Engineer: The target is a PepSY domain-containing protein from Pseudomonadota: MRKITAFLTASLLTASVAWADQPGADWISKDQAEAALKAAGYTEITKIEADDGHWEGEGTKQDGMKYEFHVDPHSGKITKDEMDH

The starting binder is a nanobody: QVQLVESGGGSVQAGGSLRLSCAASGSVLFINPAGWYRQAPGKQRELVAAIGNDGSTDYADFVKGRFTISRDNAKNTVYLQMNSLKPEDTAVYYCKAKVFDLGRGPGLYDYWGQGTQVTVSS

Computed backbone of the complex, before any changes:
């Protein structure tokens, strides 16, 4: 199995295109990351993408407030879970 | 408490088929990745087949297209379909998987099943 890792650094200086990261082949899926977030209290996931080596995005919890999250792609643990004030 | 429970082993004549199942029980959100290993008497435990997070599969060379690993995410179950069985496939088959265990600090942990005997007679 050959993995193609997108650049995670700014060393690729292109003036015209912003790149989103690609999930690694050994990552939990986006759906699994969403399941982990929902099990942790997220009621809606409004954005989730692979970036900077983790699943990251935004959602709301039961309190109706917005939160920003990171999910570790190998353990499925939530490594950021911060309310947006 | 999370457990991996194997079933489907037994005795079969050469050329026959068996389907092994490995179900995660307990407070389980999902399983991923998962694999099957086997150990014959006097030998080391060896990988048979694995299914990765993205659904990709990997098979030991001795499988040669005879076995198929699959997963049913809704049932948290991994299968090994074994066709064209040979006497040299006789072994205890073990399931191994990472399981998202809600009963511990949430996250993936490694689990082994207890094993199921497969016996192929000539």
């Amino acid at each position: 199995m050959r993995k193609i890792t997108a650049f995670l650094t700014a060393s690729l200086l292109t003036a015209s295109v912003a790149w989103a990261d690609q999930p690694g082949a050994d990552w939990i899926s986006k759906d699994q990351a969403e399941a982990a977030l929902k099990a942790a209290g997220y009621t809606e996931i409004t954005k989730i993408e692979a970036d900077d080596g983790h699943w990251e995005g935004e959602g709301t919890k039961q309190d109706g407030m917005k939160y920003e999250f990171h999910v570790d792609p190998h353990s499925g643990k939530i490594t950021k879970d911060e309310m947006d004030h | 408490q999370v457990q991996l429970v194997e079933s489907g082993g037994g005795s079969v004549q050469a050329g026959g088929s068996l389907r092994l199942s490995c179900a995660a029980s307990g407070s389980v959100l999902f399983i991923n990745p998962a694999g099957w290993y086997r150990q014959a008497p006097g030998k080391q435990r060896e990988l048979v087949a694995a299914i990765g997070n993205d659904g990709s599969t990997d098979y030991a060379d001795f499988v040669k297209g005879r076995f198929t690993i699959s997963r049913d995410n809704a049932k948290n179950t991994v299968y090994l379909q074994m066709n064209s069985l040979k006497p040299e496939d006789t072994a205890v088959y073990y399931c191994k998987a990472k399981v998202f265990d809600l009963g511990r600090g949430p996250g993936l942990y490694d689990y082994w099943g207890q094993g199921t005997q497969v016996t192929v007679s000539s």

How does it sit?

Analyst: With each chain numbered sequentially, L29 in CDR1 rests on target A35, F30 lies against target I28 and Q32, and N32 hydrogen-bonds to that glutamine. In CDR2, N53 bonds to the backbone of target D26 and W27 and touches I28. In CDR3, F100 covers target A36 and G76, while L108 pairs backbones with target S75. All structures and outcomes here are computed, with no affinity measurements behind them.

Engineer: Take G52R/G105S/L108V. Neither glycine has a steady contact, and L108 lies on target S75. Is this mutant a stronger or weaker candidate?

Analyst: Weaker, by prediction. V108 keeps the backbone bond, but R52 only grazes target A25, and S105 only grazes target K77. Binder N53 loses its bond to target W27, so the mutant may give up a useful contact for marginal ones.

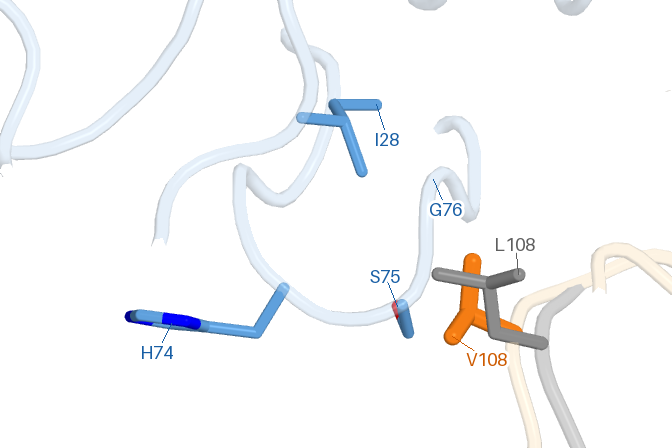
L108V near target H74 and S75, with the old side chain gray, the new one orange and target residues blue. The close-ups each come from a single predicted structure, whose polar contacts are dashed; the discussion ignores those that don't recur across predictions.

Engineer: Back on the starting design, D54 brushes target A25 and L108 holds target S75. Will the target be bound less tightly after D54L/L108S?

Analyst: Yes, far less tightly in the prediction, with no reliable pose. Serine offers little nonpolar surface at 108, and leucine removes a CDR2 charge. Either could be responsible.

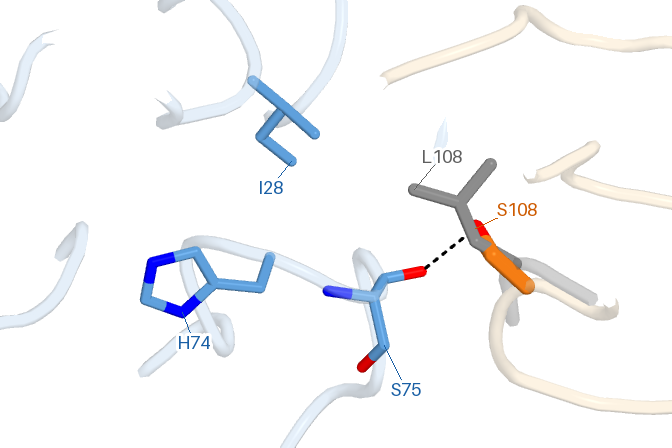
L108S beside target I28, H74 and S75.

Engineer: Next is N53S/G105S. N53 bonds to the backbone of target D26 and W27, while G105 has no steady partner. What happens to complex formation?

Analyst: It is predicted to be favoured, and this mutant becomes the incumbent. S53 keeps only the bond to target W27, and S105 bonds to target K77. A small hydroxyl seems sufficient at 53, though the two replacements share the credit.

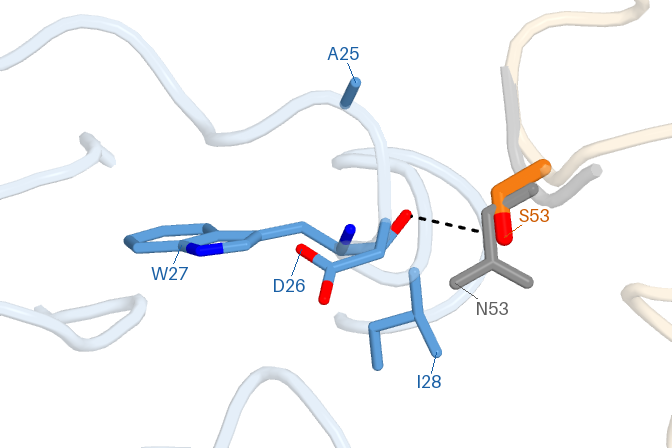
N53S beside target A25, D26, W27 and I28.

Engineer: On that incumbent, L29 touches target A35, F100 covers target A36 and G76, and G107 skims target S75 and K77. Does L29K/F100H/G107N improve binding, or is it a liability?

Analyst: It's a large predicted liability, leaving no dependable pose. Alanine and glycine have no side-chain charge or hydrogen-bonding group to offer, so lysine and histidine probably suit that surface poorly.

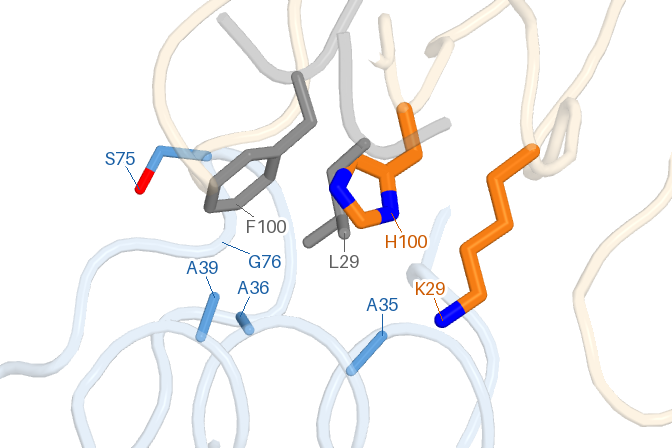
F100H and L29K near target A35, A36 and G76.

Engineer: Now F30R/Y109I. F30 lies on target I28 and Q32, and the incumbent's Y109 bonds to target K77. Stronger or weaker?

Analyst: Much weaker, as modelled, and the binder cannot be placed with confidence. Arginine brings charge to a partly nonpolar patch, while isoleucine lacks tyrosine's hydroxyl. Both could contribute.

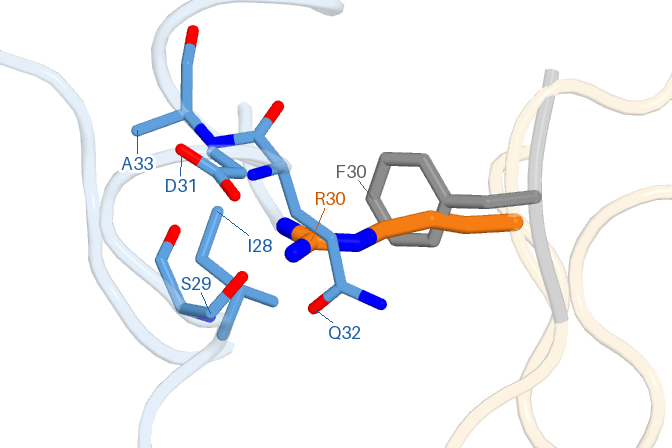
F30R, overlaid on the incumbent's pose, near target I28 and Q32.

Engineer: P33 in CDR1 has no steady contact, and G107 only skims target S75 and K77. What sort of candidate is P33T/G107A?

Analyst: A stronger one, the predictions suggest, and the new incumbent. A107 settles against target K77, while T33 makes no lasting contact. The pose shifts: L29 reaches target A39, F30 trades target I28 for A35, and I31 gains a backbone bond to target Q32. Binder S105 and Y109 lose their bonds to K77. The added methyl may help, as may a change in loop shape.

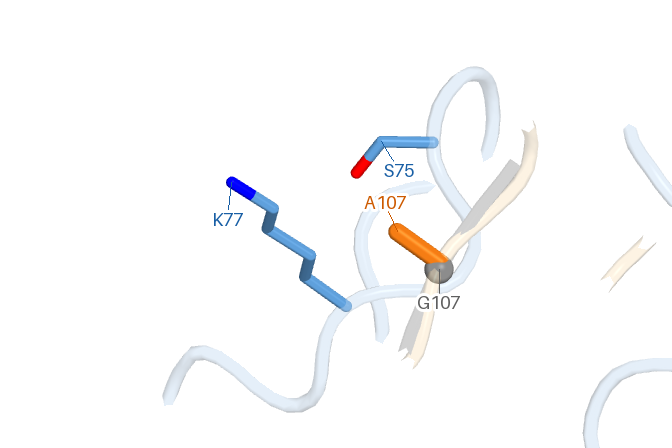
G107A beside target S75 and K77.

Engineer: Try G52R/V99I/L108V on that. G52 and V99 have no steady partners, and L108 still holds target S75. Is the target bound less tightly?

Analyst: No, more tightly by prediction, so this becomes the incumbent. R52 rests on target A25 and forms a salt bridge with D26. V108 keeps its backbone bond and adds target H74, while I99 makes no steady contact.

The pose shifts again. F30 returns from target A35 to I28, and L29 leaves target A39. N32 swaps its bond to target Q32 for one to the D26 backbone and also touches I28. G52R and L108V both appeared in the first, weaker mutant, so their value seems to depend on the surrounding residues.

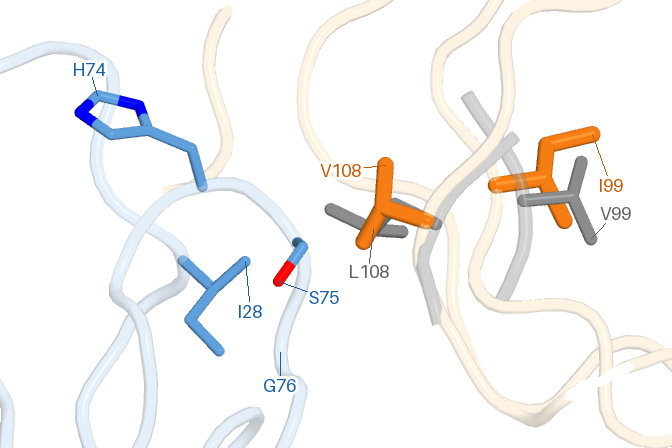
L108V and V99I near target I28, H74 and S75.

Engineer: In this incumbent, F30 contacts target I28 and Q32, and F100 contacts target A36 and G76. What does F30L/F100W do to complex formation?

Analyst: It is predicted to be strongly disfavoured, with no trustworthy pose. Both replacements remain hydrophobic, so shape probably matters too: leucine lacks the flat ring, and tryptophan may be too bulky.

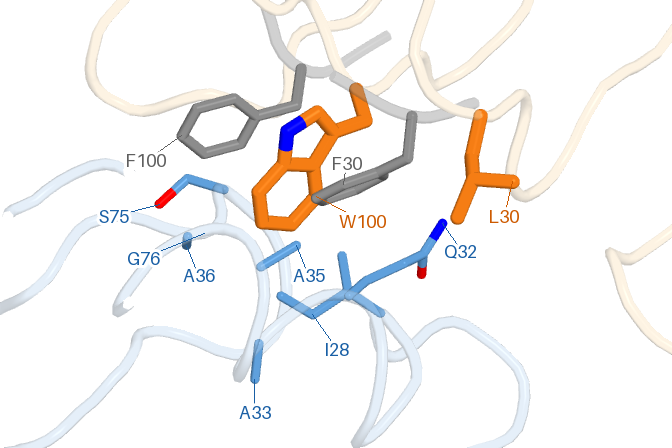
F100W and F30L near target I28, Q32, A36 and G76.

Engineer: R52 pairs with target D26, and F100 covers target A36 and G76. Is R52K/F100Q an improvement or a liability?

Analyst: A severe liability in the model, which finds no convincing pose. Lysine keeps the charge but lacks arginine's reach and forked end. Glutamine puts a polar group where the ring sat, which might alone explain the loss.

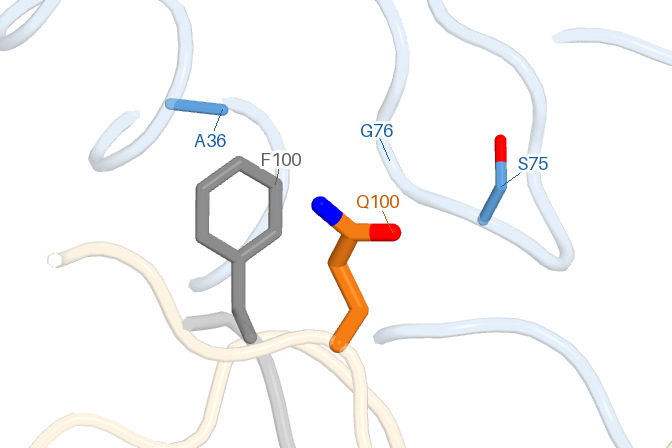
F100Q near target A36, S75 and G76.

Engineer: L29R/F100D changes the residues resting on target A35 and A36. Which word fits its binding, stronger or weaker?

Analyst: Weaker, by a wide predicted margin, and without a credible pose. Pressing charges against the helix's alanines would probably strip water from them with nothing in return.

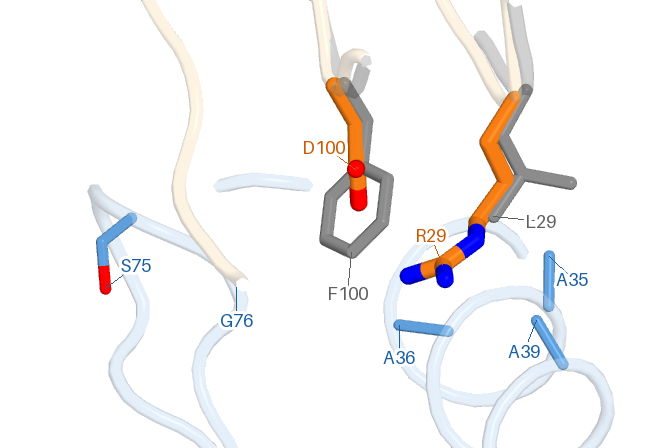
F100D and L29R, overlaid on the incumbent's pose, near target A35, A36 and G76.

Engineer: L29 touches target A35, while R52 meets target A25 and D26. Does L29I/R52I make a stronger or weaker candidate?

Analyst: Far weaker, it seems from the prediction, and its placement is uncertain. Isoleucine at 52 cannot form the salt bridge. Its branching may also fit poorly at 29, but this pair cannot separate the effects.

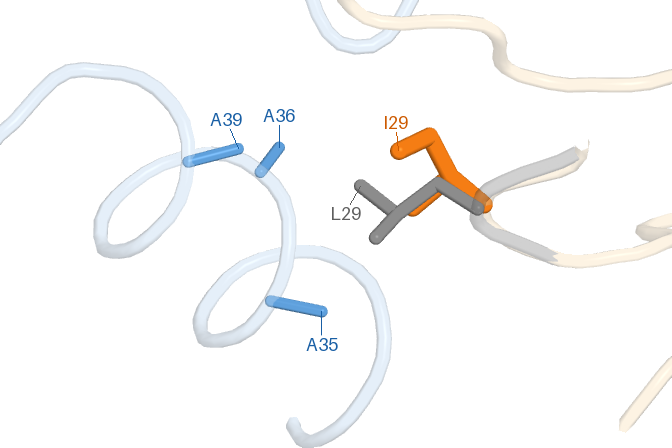
L29I, overlaid on the incumbent's pose, near target A35, A36 and A39.

Engineer: S53 bonds to the backbone of target W27, and F100 lies over target A36 and G76. Will S53N/F100S loosen binding?

Analyst: Yes, greatly, according to the model, and no clear pose emerges. The starting design docks with asparagine at 53, so losing the ring at 100 is the likelier cause, although N53 may also sit badly beside R52.

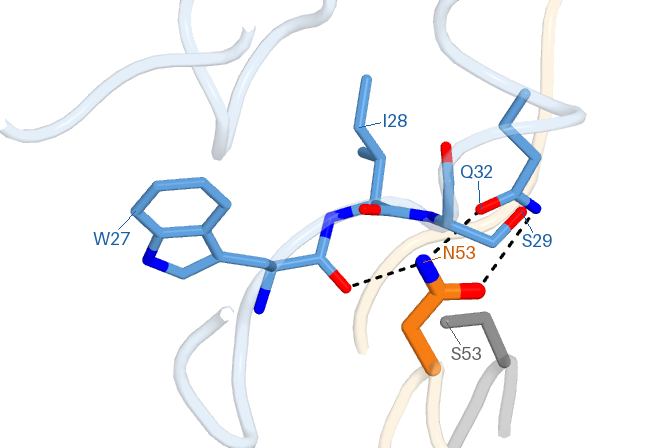
S53N near target W27, I28 and Q32.

Engineer: Consider F30G/N32I/F100Y. F30 lies on target I28 and Q32, N32 bonds to the target's D26 backbone, and F100 covers target A36 and G76. How does complex formation fare?

Analyst: It is predicted to be disfavoured, though a pose remains. Y100 touches target I28, Q32, A36 and G76 and bonds to the G76 backbone. G30 hardly reaches target Q32, and I32 keeps target I28 but loses the hydrogen bond.

Elsewhere, L29 gains target A36, T33 meets target D26, and S53 pairs backbones with target A25. However, A107 leaves target K77, and V108 loses its bond to target S75. The losses apparently outweigh the gains, so tyrosine itself may not be at fault.

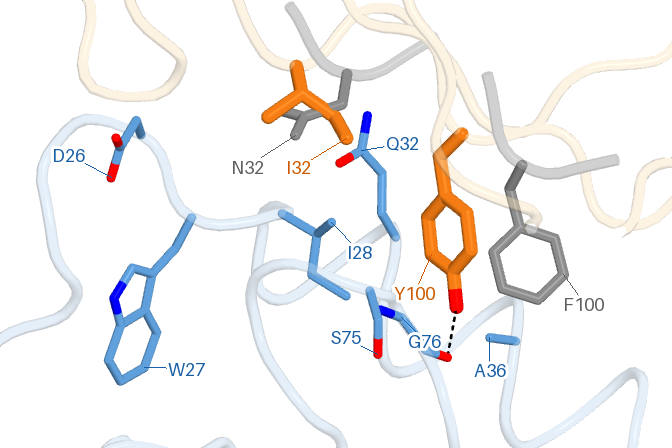
F100Y and N32I near target D26, I28, Q32, A36 and G76.

Engineer: The incumbent's L29 sits on target A35, and its A107 on target K77. Does L29P/A107G help binding or harm it?

Analyst: It does heavy predicted harm, with no reliable docking. Proline may distort CDR1, while glycine removes the methyl that meets the lysine.

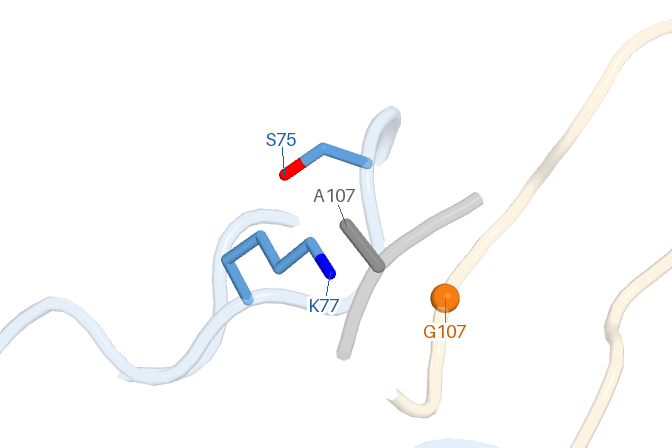
A107G beside target S75 and K77.

Engineer: Next, F30Q/D54L/F100Y. The rings cover target I28, Q32, A36 and G76, while D54 now has no steady contact. Stronger or weaker?

Analyst: Much weaker in the prediction, with the pose unresolved. An earlier mutant still docks with Y100 and no ring at 30, so those features seem insufficient to explain this. D54L appears in another mutant that fares as badly, but the contacts don't show why it would matter.

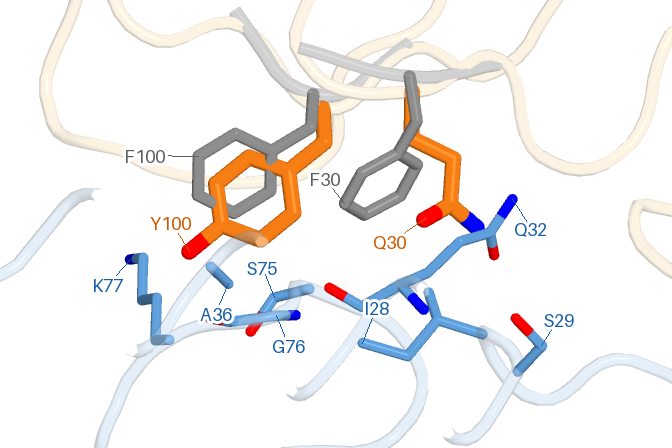
F30Q and F100Y, overlaid on the incumbent's pose, near target I28, Q32, A36 and G76.

Engineer: L29 rests on target A35, and F30 on target I28 and Q32. How does L29E/F30H rate as a candidate?

Analyst: It is expected to be far weaker, and no firm pose appears. Making both neighbours more polar probably undermines CDR1's packing against the helix.

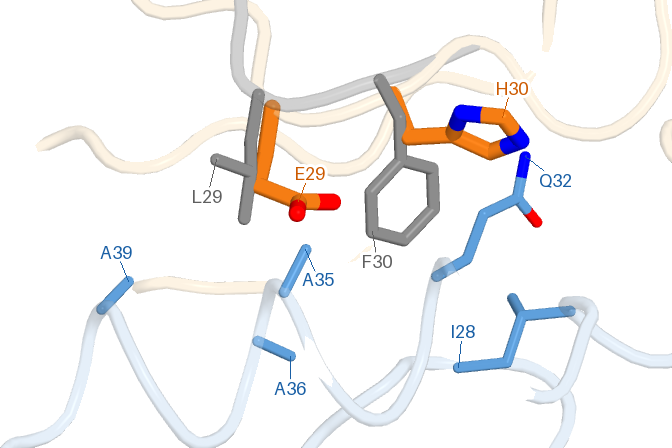
F30H and L29E, overlaid on the incumbent's pose, near target I28, Q32 and A35.

Engineer: Which design comes out best, and what does this target want?

Analyst: The incumbent carrying P33T/G52R/N53S/V99I/G105S/G107A/L108V, with a confidently modelled interface and far better predicted binding than the start: QVQLVESGGGSVQAGGSLRLSCAASGSVLFINTAGWYRQAPGKQRELVAAIRSDGSTDYADFVKGRFTISRDNAKNTVYLQMNSLKPEDTAVYYCKAKIFDLGRSPAVYDYWGQGTQVTVSS

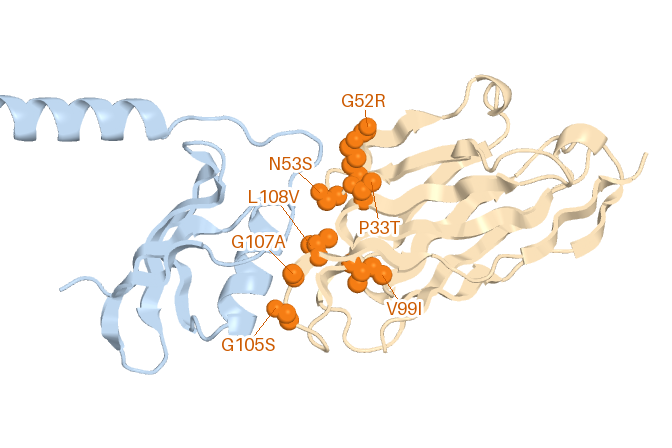
The final complex, with the target pale blue, the binder pale orange and side chains that differ from the start as orange spheres.

Analyst: The predictions favour nonpolar side chains against the target's helix and neighbouring loops: leucine at binder position 29 on target A35, phenylalanine at 30 on I28 and Q32, and phenylalanine at 100 on A36 and G76.

Along target A25 to W27, they favour polar partners: binder R52 for the D26 charge, with N32 and S53 bonding to backbone. At the target's H74 to K77 loop, they favour compact nonpolar residues, binder A107 and V108, with the backbone bond to S75 intact.

They argue against charged or strongly polar residues at 29, 30 and 100, and even similar hydrophobic replacements there appear only in weaker mutants. Since every replacement comes with others, these preferences are inferred from combinations.